A minibinder against a DUF2007 domain-containing protein

The surface this binder covers has two parts: a pair of helices, and a run of loops near the target's C-terminus with exposed aromatic and acidic side chains. The target is a DUF2007 domain-containing protein from a Gammaproteobacteria bacterium, and the binder is a helical protein of 84 residues. All structures and outcomes here are computational predictions, untested by experiment.

Target sequence: MRLVYTDQNRLLVEHARNVVENAGIEVTLRNEWVGGASGEVSPTAAWLEVWVVEDADEQPALAAIEAAQRTTDGPDRVCANCGEASPAGFAQCWNCEASF

Starting binder: SRLRRLKRSLRRKLVEIFRQTRNQPYSHPLVENMIRKIHRIESKEAVRELIELVEIFREVYGKYVDEELFNDLFRELRELLEEQ

A model of the two together, with the target as the first chain:
């Protein structure tokens, strides 16, 4: 197994895991915080590290994480179904969910 | 209906939050996910889960966003919780 992402913010860890899984790569989560000095463990605070199961998947997983971290720029996209404007990068209209 | 208008107002505010965080990593897919969850809310439990996600999002990105926008968003989320 190889470590590909770690963060103290569980939201970022969960998202990085989803990015790697969506690329078709098998992952596991590891929690380095168990029974610490604070005595407090929450399920969402327990997800600090993303690991790929197969060593050969390390570089593809790192590339997928890097691609997902890129910001989005550009003009709004106008929805053909409802006419509302969504920010560049949205896959679906914020108002009606129509695909772009 | 009041419920439909509330959900639309919440989604619009999330779009505005994204516009203020668009240069930050992960903001785009995280905001899209929250908007999708609002479309599909059918229980108090789903609203509570969404509130928790927004609280965590604010912990990471709140310094980039007008404080009043989050205050208004949480007020409307609490209203949504009562409507369920």
């Amino acid at each position: 197994m190889r470590l590909v992402y770690t963060d103290q913010n569980r939201l970022l860890v969960e998202h990085a895991r989803n990015v790697v899984e969506n690329a078709g790569i098998e992952v596991t989560l590891r929690n380095e915080w168990v029974g610490g000095a604070s005595g407090e463990v929450s399920p969402t605070a327990a997800w600090l590290e993303v690991w790929v199961v197969e060593d050969a998947d390390e570089q593809p997983a790192l590339a997928a994480i890097e691609a997902a971290q890129r910001t989005t720029d550009g003009p709004d996209r106008v929805c053909a179904n409802c006419g509302e404007a969504s920010p560049a990068g949205f896959a679906q209209c914020w108002n009606c969910e129509a695909s772009f | 209906s009041r419920l439909r208008r509330l959900k639309r107002s919440l989604r619009r505010k999330l779009v505005e939050i994204f516009r203020q965080t668009r240069n930050q990593p992960y903001s785009h897919p995280l905001v899209e996910n929250m908007i999708r969850k609002i479309h599909r809310i059918e229980s108090k439990e789903a609203v509570r889960e969404l509130i928790e996600l927004v609280e965590i999002f604010r912990e990471v990105y709140g310094k980039y966003v007008d404080e009043e926008l989050f205050n208004d968003l949480f007020r409307e989320l609490r209203e949504l919780l009562e409507e369920q």

The binder's first helix and much of its second lie against target P87, F90 and W94, while the loop between them reaches the target's helices. Each design is made from, and compared with, the best one so far, called the parent. Edits always name binder residues.

The binder with E32I should bind the target less avidly than the parent. In the second helix, E32 rests against target F90 and hydrogen-bonds to the backbone of target A91. Isoleucine keeps the ring contact but cannot make the bond, which may explain the loss.

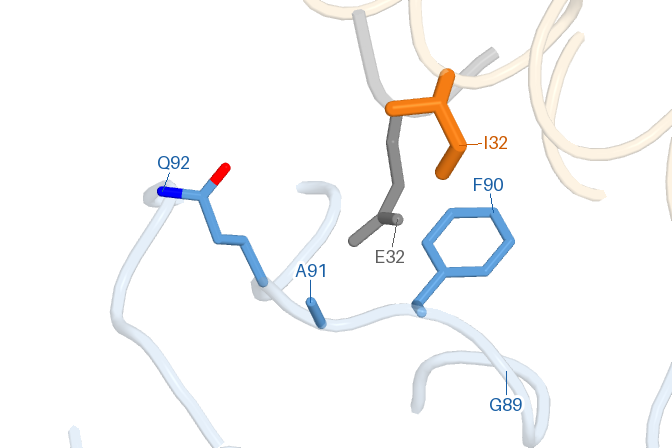
E32I near target F90 and A91, with the old side chain gray, the new one orange and the target's residues blue. The close-ups each come from a single predicted structure, whose polar contacts are dashed; the text follows the consensus of the predictions, so the two can differ.

Here E32G is predicted to lower binding. Without a side chain, the position has no lasting contact with target F90 or A91, and glycine also tends to destabilize helices.

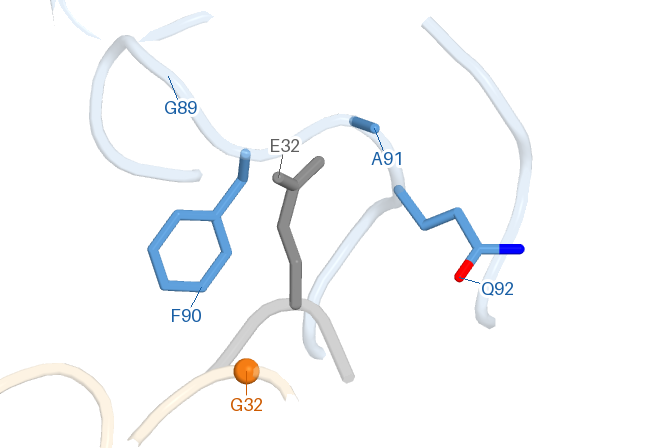
E32G beside target F90, A91 and Q92.

The variant with E32T and E52D is expected to parallel the parent in binding, so the parent stays. Threonine touches target F90, and neither acid at binder position 52, in the third helix, holds a contact. The bond to A91 is missing here too, so it cannot be indispensable. A new salt bridge from binder R12 to target E84 may compensate.

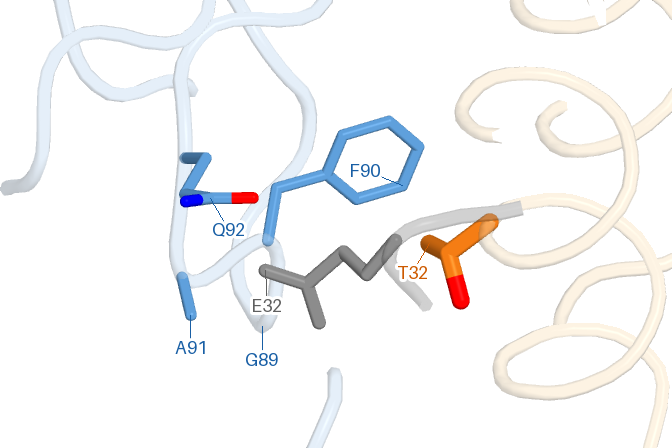
E32T beside target F90, A91 and Q92.

The R11Y variant is predicted to be a much weaker binder than the parent. R11, in the first helix, lies against target W94 and hydrogen-bonds to the backbone of W94 and N95. With tyrosine there is no reliable pose to inspect, but a rigid ring plausibly cannot replace arginine's flexible reach and hydrogen-bond donors.

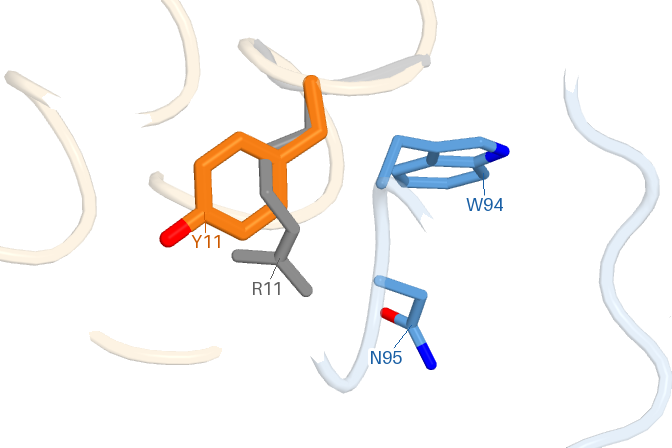
R11Y with target W94 and N95.

With E32L, the binder should hold the target less avidly. Leucine, like isoleucine, meets target F90 without bonding to A91, and binder I35 loses touch with target W94. Hydrophobic contact alone seems a poor substitute for glutamate.

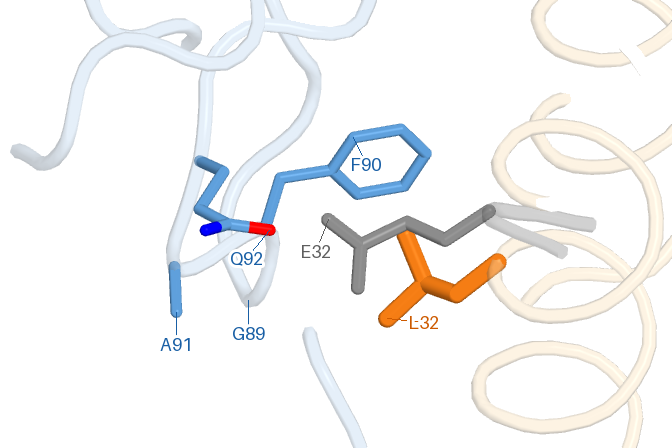
E32L beside target F90, A91 and Q92.

L30A keeps predicted binding steady and is not carried forward. L30, in the second helix, leans on target H15, which alanine only grazes. Either that contact matters little or a new hydrogen bond from binder Y26 to target Q69 offsets it.

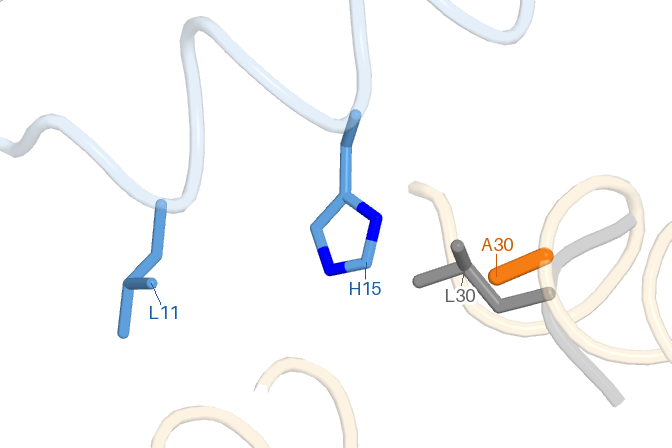
L30A near target L11 and H15.

The R19M variant's modelled binding underperforms the parent's. This first-helix position trades a salt bridge with target D76 for nonpolar contact with target P87, suggesting that the charge pair is worth more.

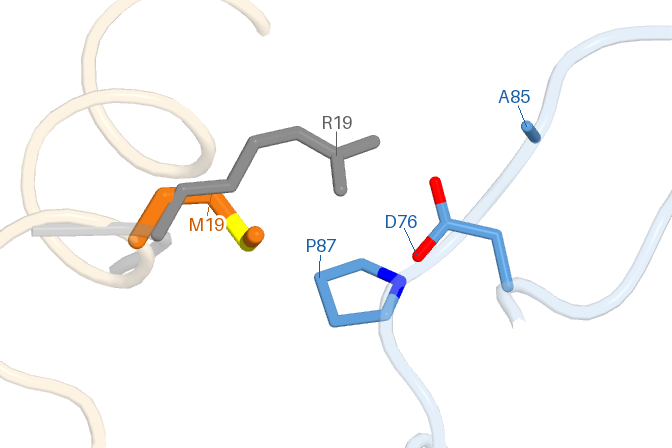
R19M among target D76, A85 and P87.

Combining R11E and Y26R gives what is expected to be a weaker binder. E11 still touches target W94 but cannot donate arginine's hydrogen bonds. In the binder's loop, Y26 sits among target L12, H15, A68 and Q69, whereas R26 keeps only L12 and pairs with target D7. Further salt bridges elsewhere do not rescue the design, and either edit could be responsible.

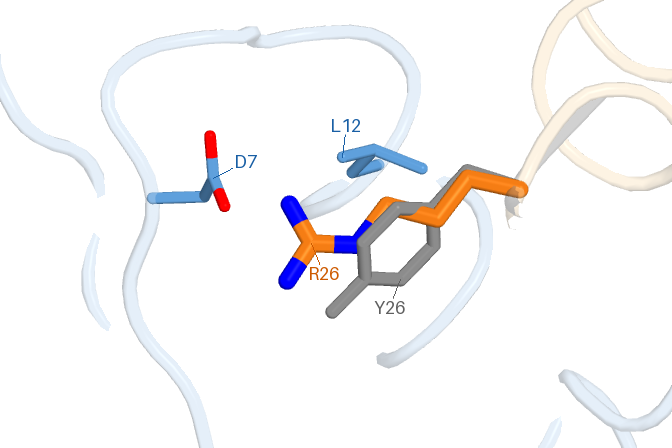
Y26R near target D7 and L12, with the old binder laid onto the new pose.

The binder carrying R8M should bind less avidly than the parent. R8, in the first helix, lies on target W94, forms a salt bridge with E84 and hydrogen-bonds to N95. Methionine preserves only the W94 contact, so arginine's polar tip probably matters.

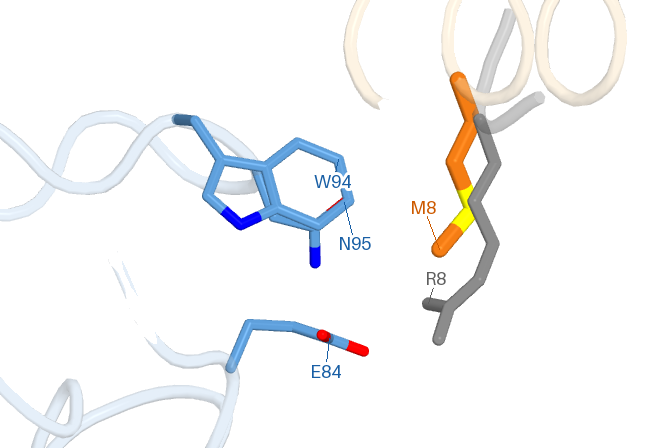
R8M with target E84, W94 and N95.

Together, R8V and V15W sharply lower predicted binding. No dependable pose emerges. Valine lacks the polar tip of R8, and tryptophan may be too large where binder V15 fits against target P87 and W94, but these effects cannot be separated.

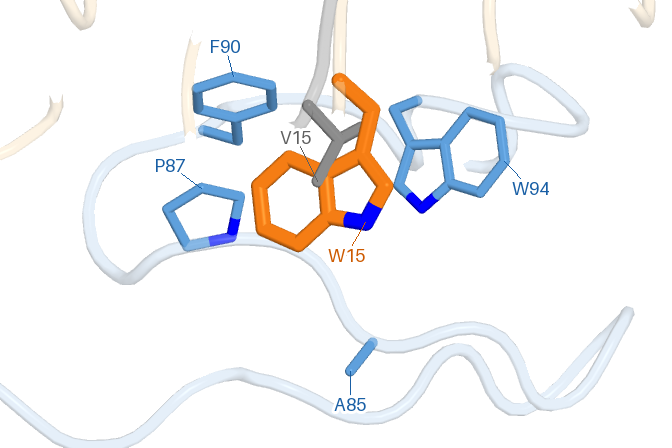
V15W among target A85, P87, F90 and W94.

The L53I variant's computed binding matches the parent's, and the parent is retained. Isoleucine in the third helix reaches target L11, which leucine does not steadily do, yet this added contact brings no evident benefit.

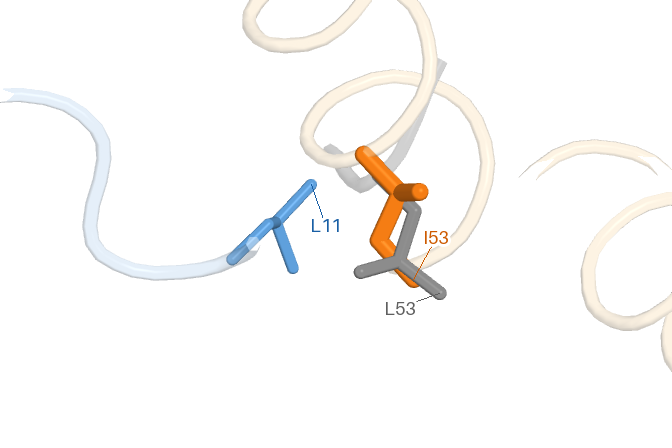
L53I beside target L11.

The design with R22P and E32A is predicted to be weaker than the parent. Binder R22, in the loop, only brushes the target around D73 and P87, and proline makes no lasting contact. Alanine gives up target F90 and A91, as glycine did. That could suffice to explain the result, though proline may also reshape the loop.

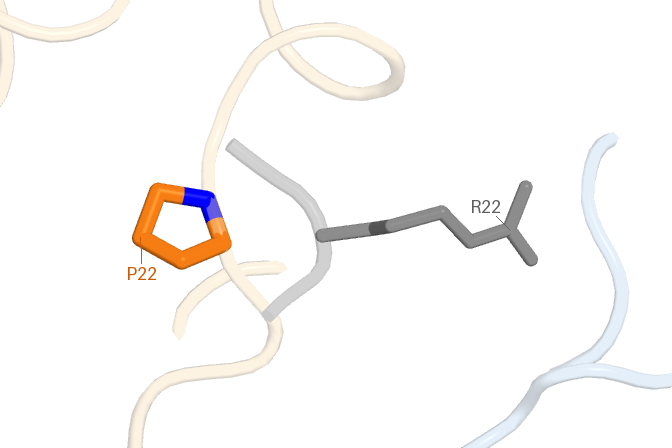
R22P, with the old binder laid onto the new pose and no target residue close enough to draw.

With F18A and Y26F, the binder should bind far more avidly, and this design becomes the parent. In the first helix, A18 keeps the contact with target F90 but gives up P87. F26 retains target H15, A68 and Q69 and exchanges L12 for Y5 and A16. Losing the hydroxyl may let the ring settle between the target's helices, while the smaller A18 may ease the fit against the loops. Binder E32 also gains a bond to the backbone of target Q92, and binder F57 meets target L11. Neither edit is tested alone, so the credit belongs to the pair.

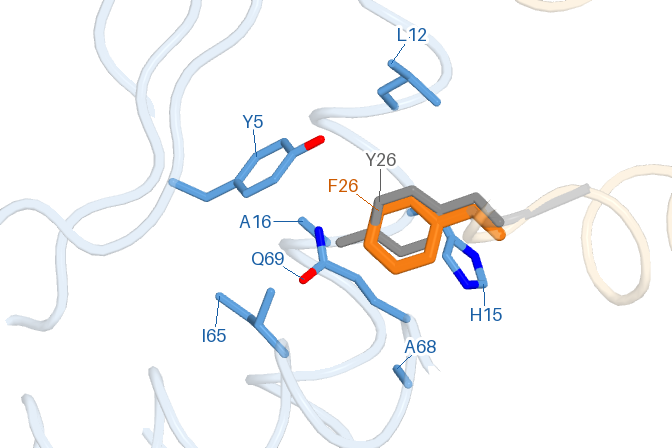
Y26F among target Y5, L12, H15, A16, I65, A68 and Q69.

R40M with F57H is predicted to lower binding steeply. The first edit removes the second helix's salt bridge to target E97, and the second removes the third helix's hydrophobic contact with target L11. Neither replacement engages the target, and either loss could account for the drop.

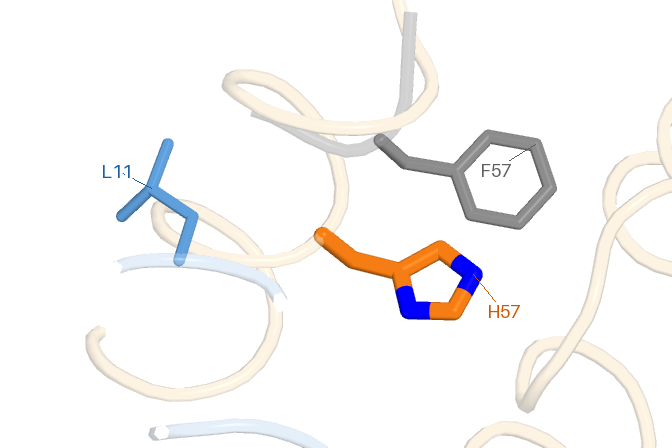
F57H near target L11.

The V60A variant's expected binding outperforms the parent's, so it becomes the new parent. V60, in the third helix, presses on target N9 and L12, which alanine scarcely reaches, and binder F26 now contacts L12. Trimming the side chain may relieve crowding and let that ring fit better.

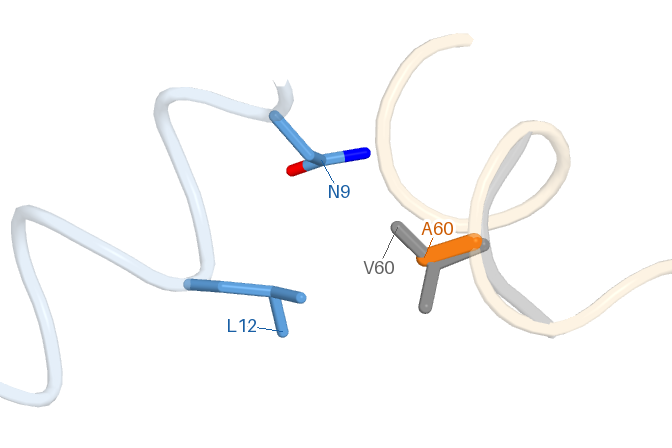
V60A near target N9 and L12.

Adding P25A and L53F produces a much weaker binder in the prediction. A25 still touches target Q69, and F53 now rests on target L11. However, binder F57 loses L11, L30 loses target H15, and R22 loses the salt bridge it has by now formed with target D73. A looser loop or an intruding ring could each be the cause.

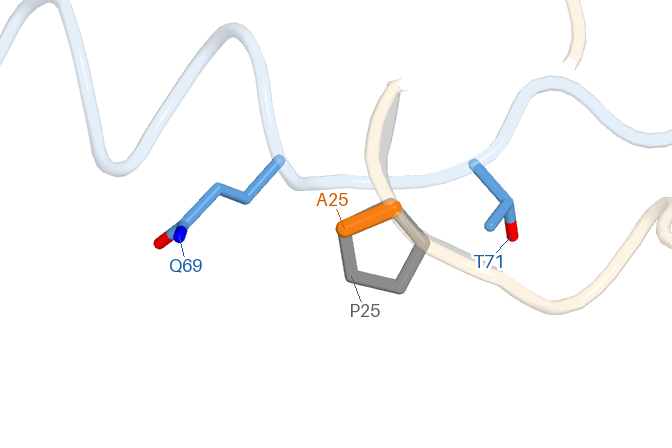
P25A near target Q69 and T71.

The binder with R8L and Q24N should bind far less avidly than the parent. Leucine stays on target W94 but drops the hydrogen bond to N95, echoing methionine. Loop position 24 is marginal either way, skimming target T71 before and T72 after. Binder R11 also loses its bond to W94, and R22 its bridge to D73. The size of the drop cannot be assigned to one edit.

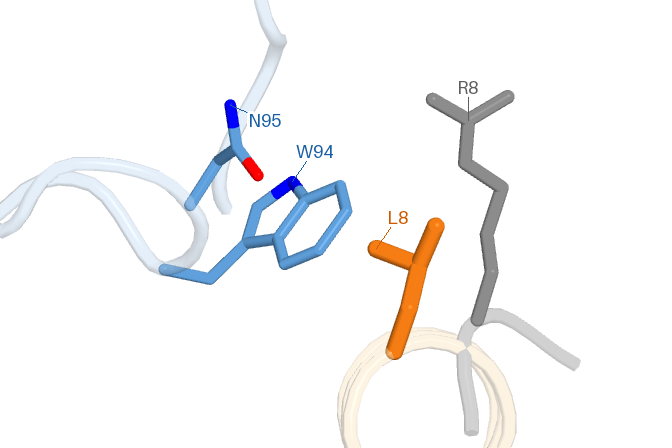
R8L with target W94 and N95.

Here H39T leaves predicted binding unchanged, and the parent stands. H39, in the second helix, bonds to the backbone of target W94 and touches E97, while threonine just grazes E97. Binder R11 loses its W94 bond as well, so the contacts do not explain the even outcome.

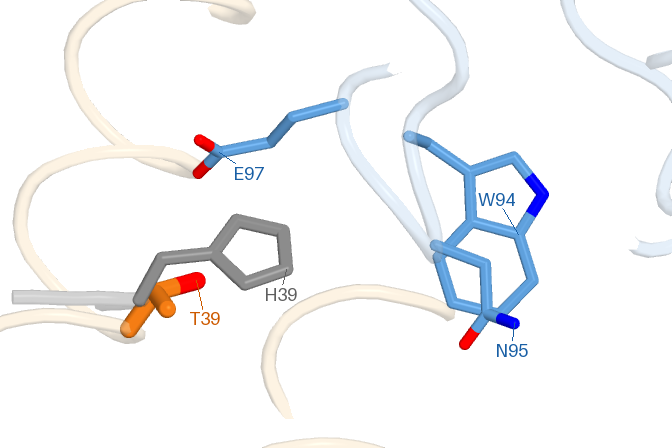
H39T near target W94, N95 and E97.

The best design overall carries F18A, Y26F and V60A. It has a confidently modelled interface and is predicted to bind far better than the start.

Final binder: SRLRRLKRSLRRKLVEIARQTRNQPFSHPLVENMIRKIHRIESKEAVRELIELVEIFREAYGKYVDEELFNDLFRELRELLEEQ

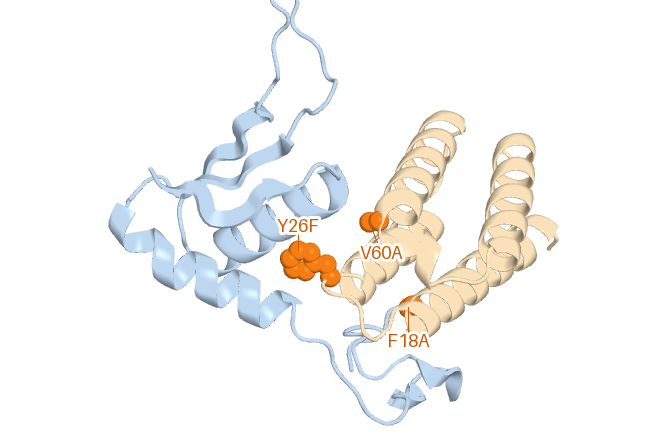
The final complex, with the target pale blue, the binder pale orange and the side chains that differ from the start as orange spheres.

Against the target's loops, the predictions favor arginines at binder positions 8 and 11, lying on W94 with polar tips available for hydrogen bonds, and at 19, opposite D76. Binder V15 and I35 supply nonpolar contact around W94. Position 32, beside target F90, does well with glutamate and tolerates threonine in the pairing tried, while isoleucine, leucine and glycine fare worse.

Against the target's helices, the predictions favor phenylalanine at binder position 26, found together with alanine at 18 on the loop side, and a small side chain at 60. On the evidence of paired edits only, it is prudent to keep P25, R40 opposite target E97 and F57 against target L11, and to avoid large rings at 15 and 53. Positions 30 and 39 tolerate smaller residues. Above all, the predictions argue against trading the charged side chains around the target's loops for hydrophobic ones, or assuming that an extra contact means a better fit.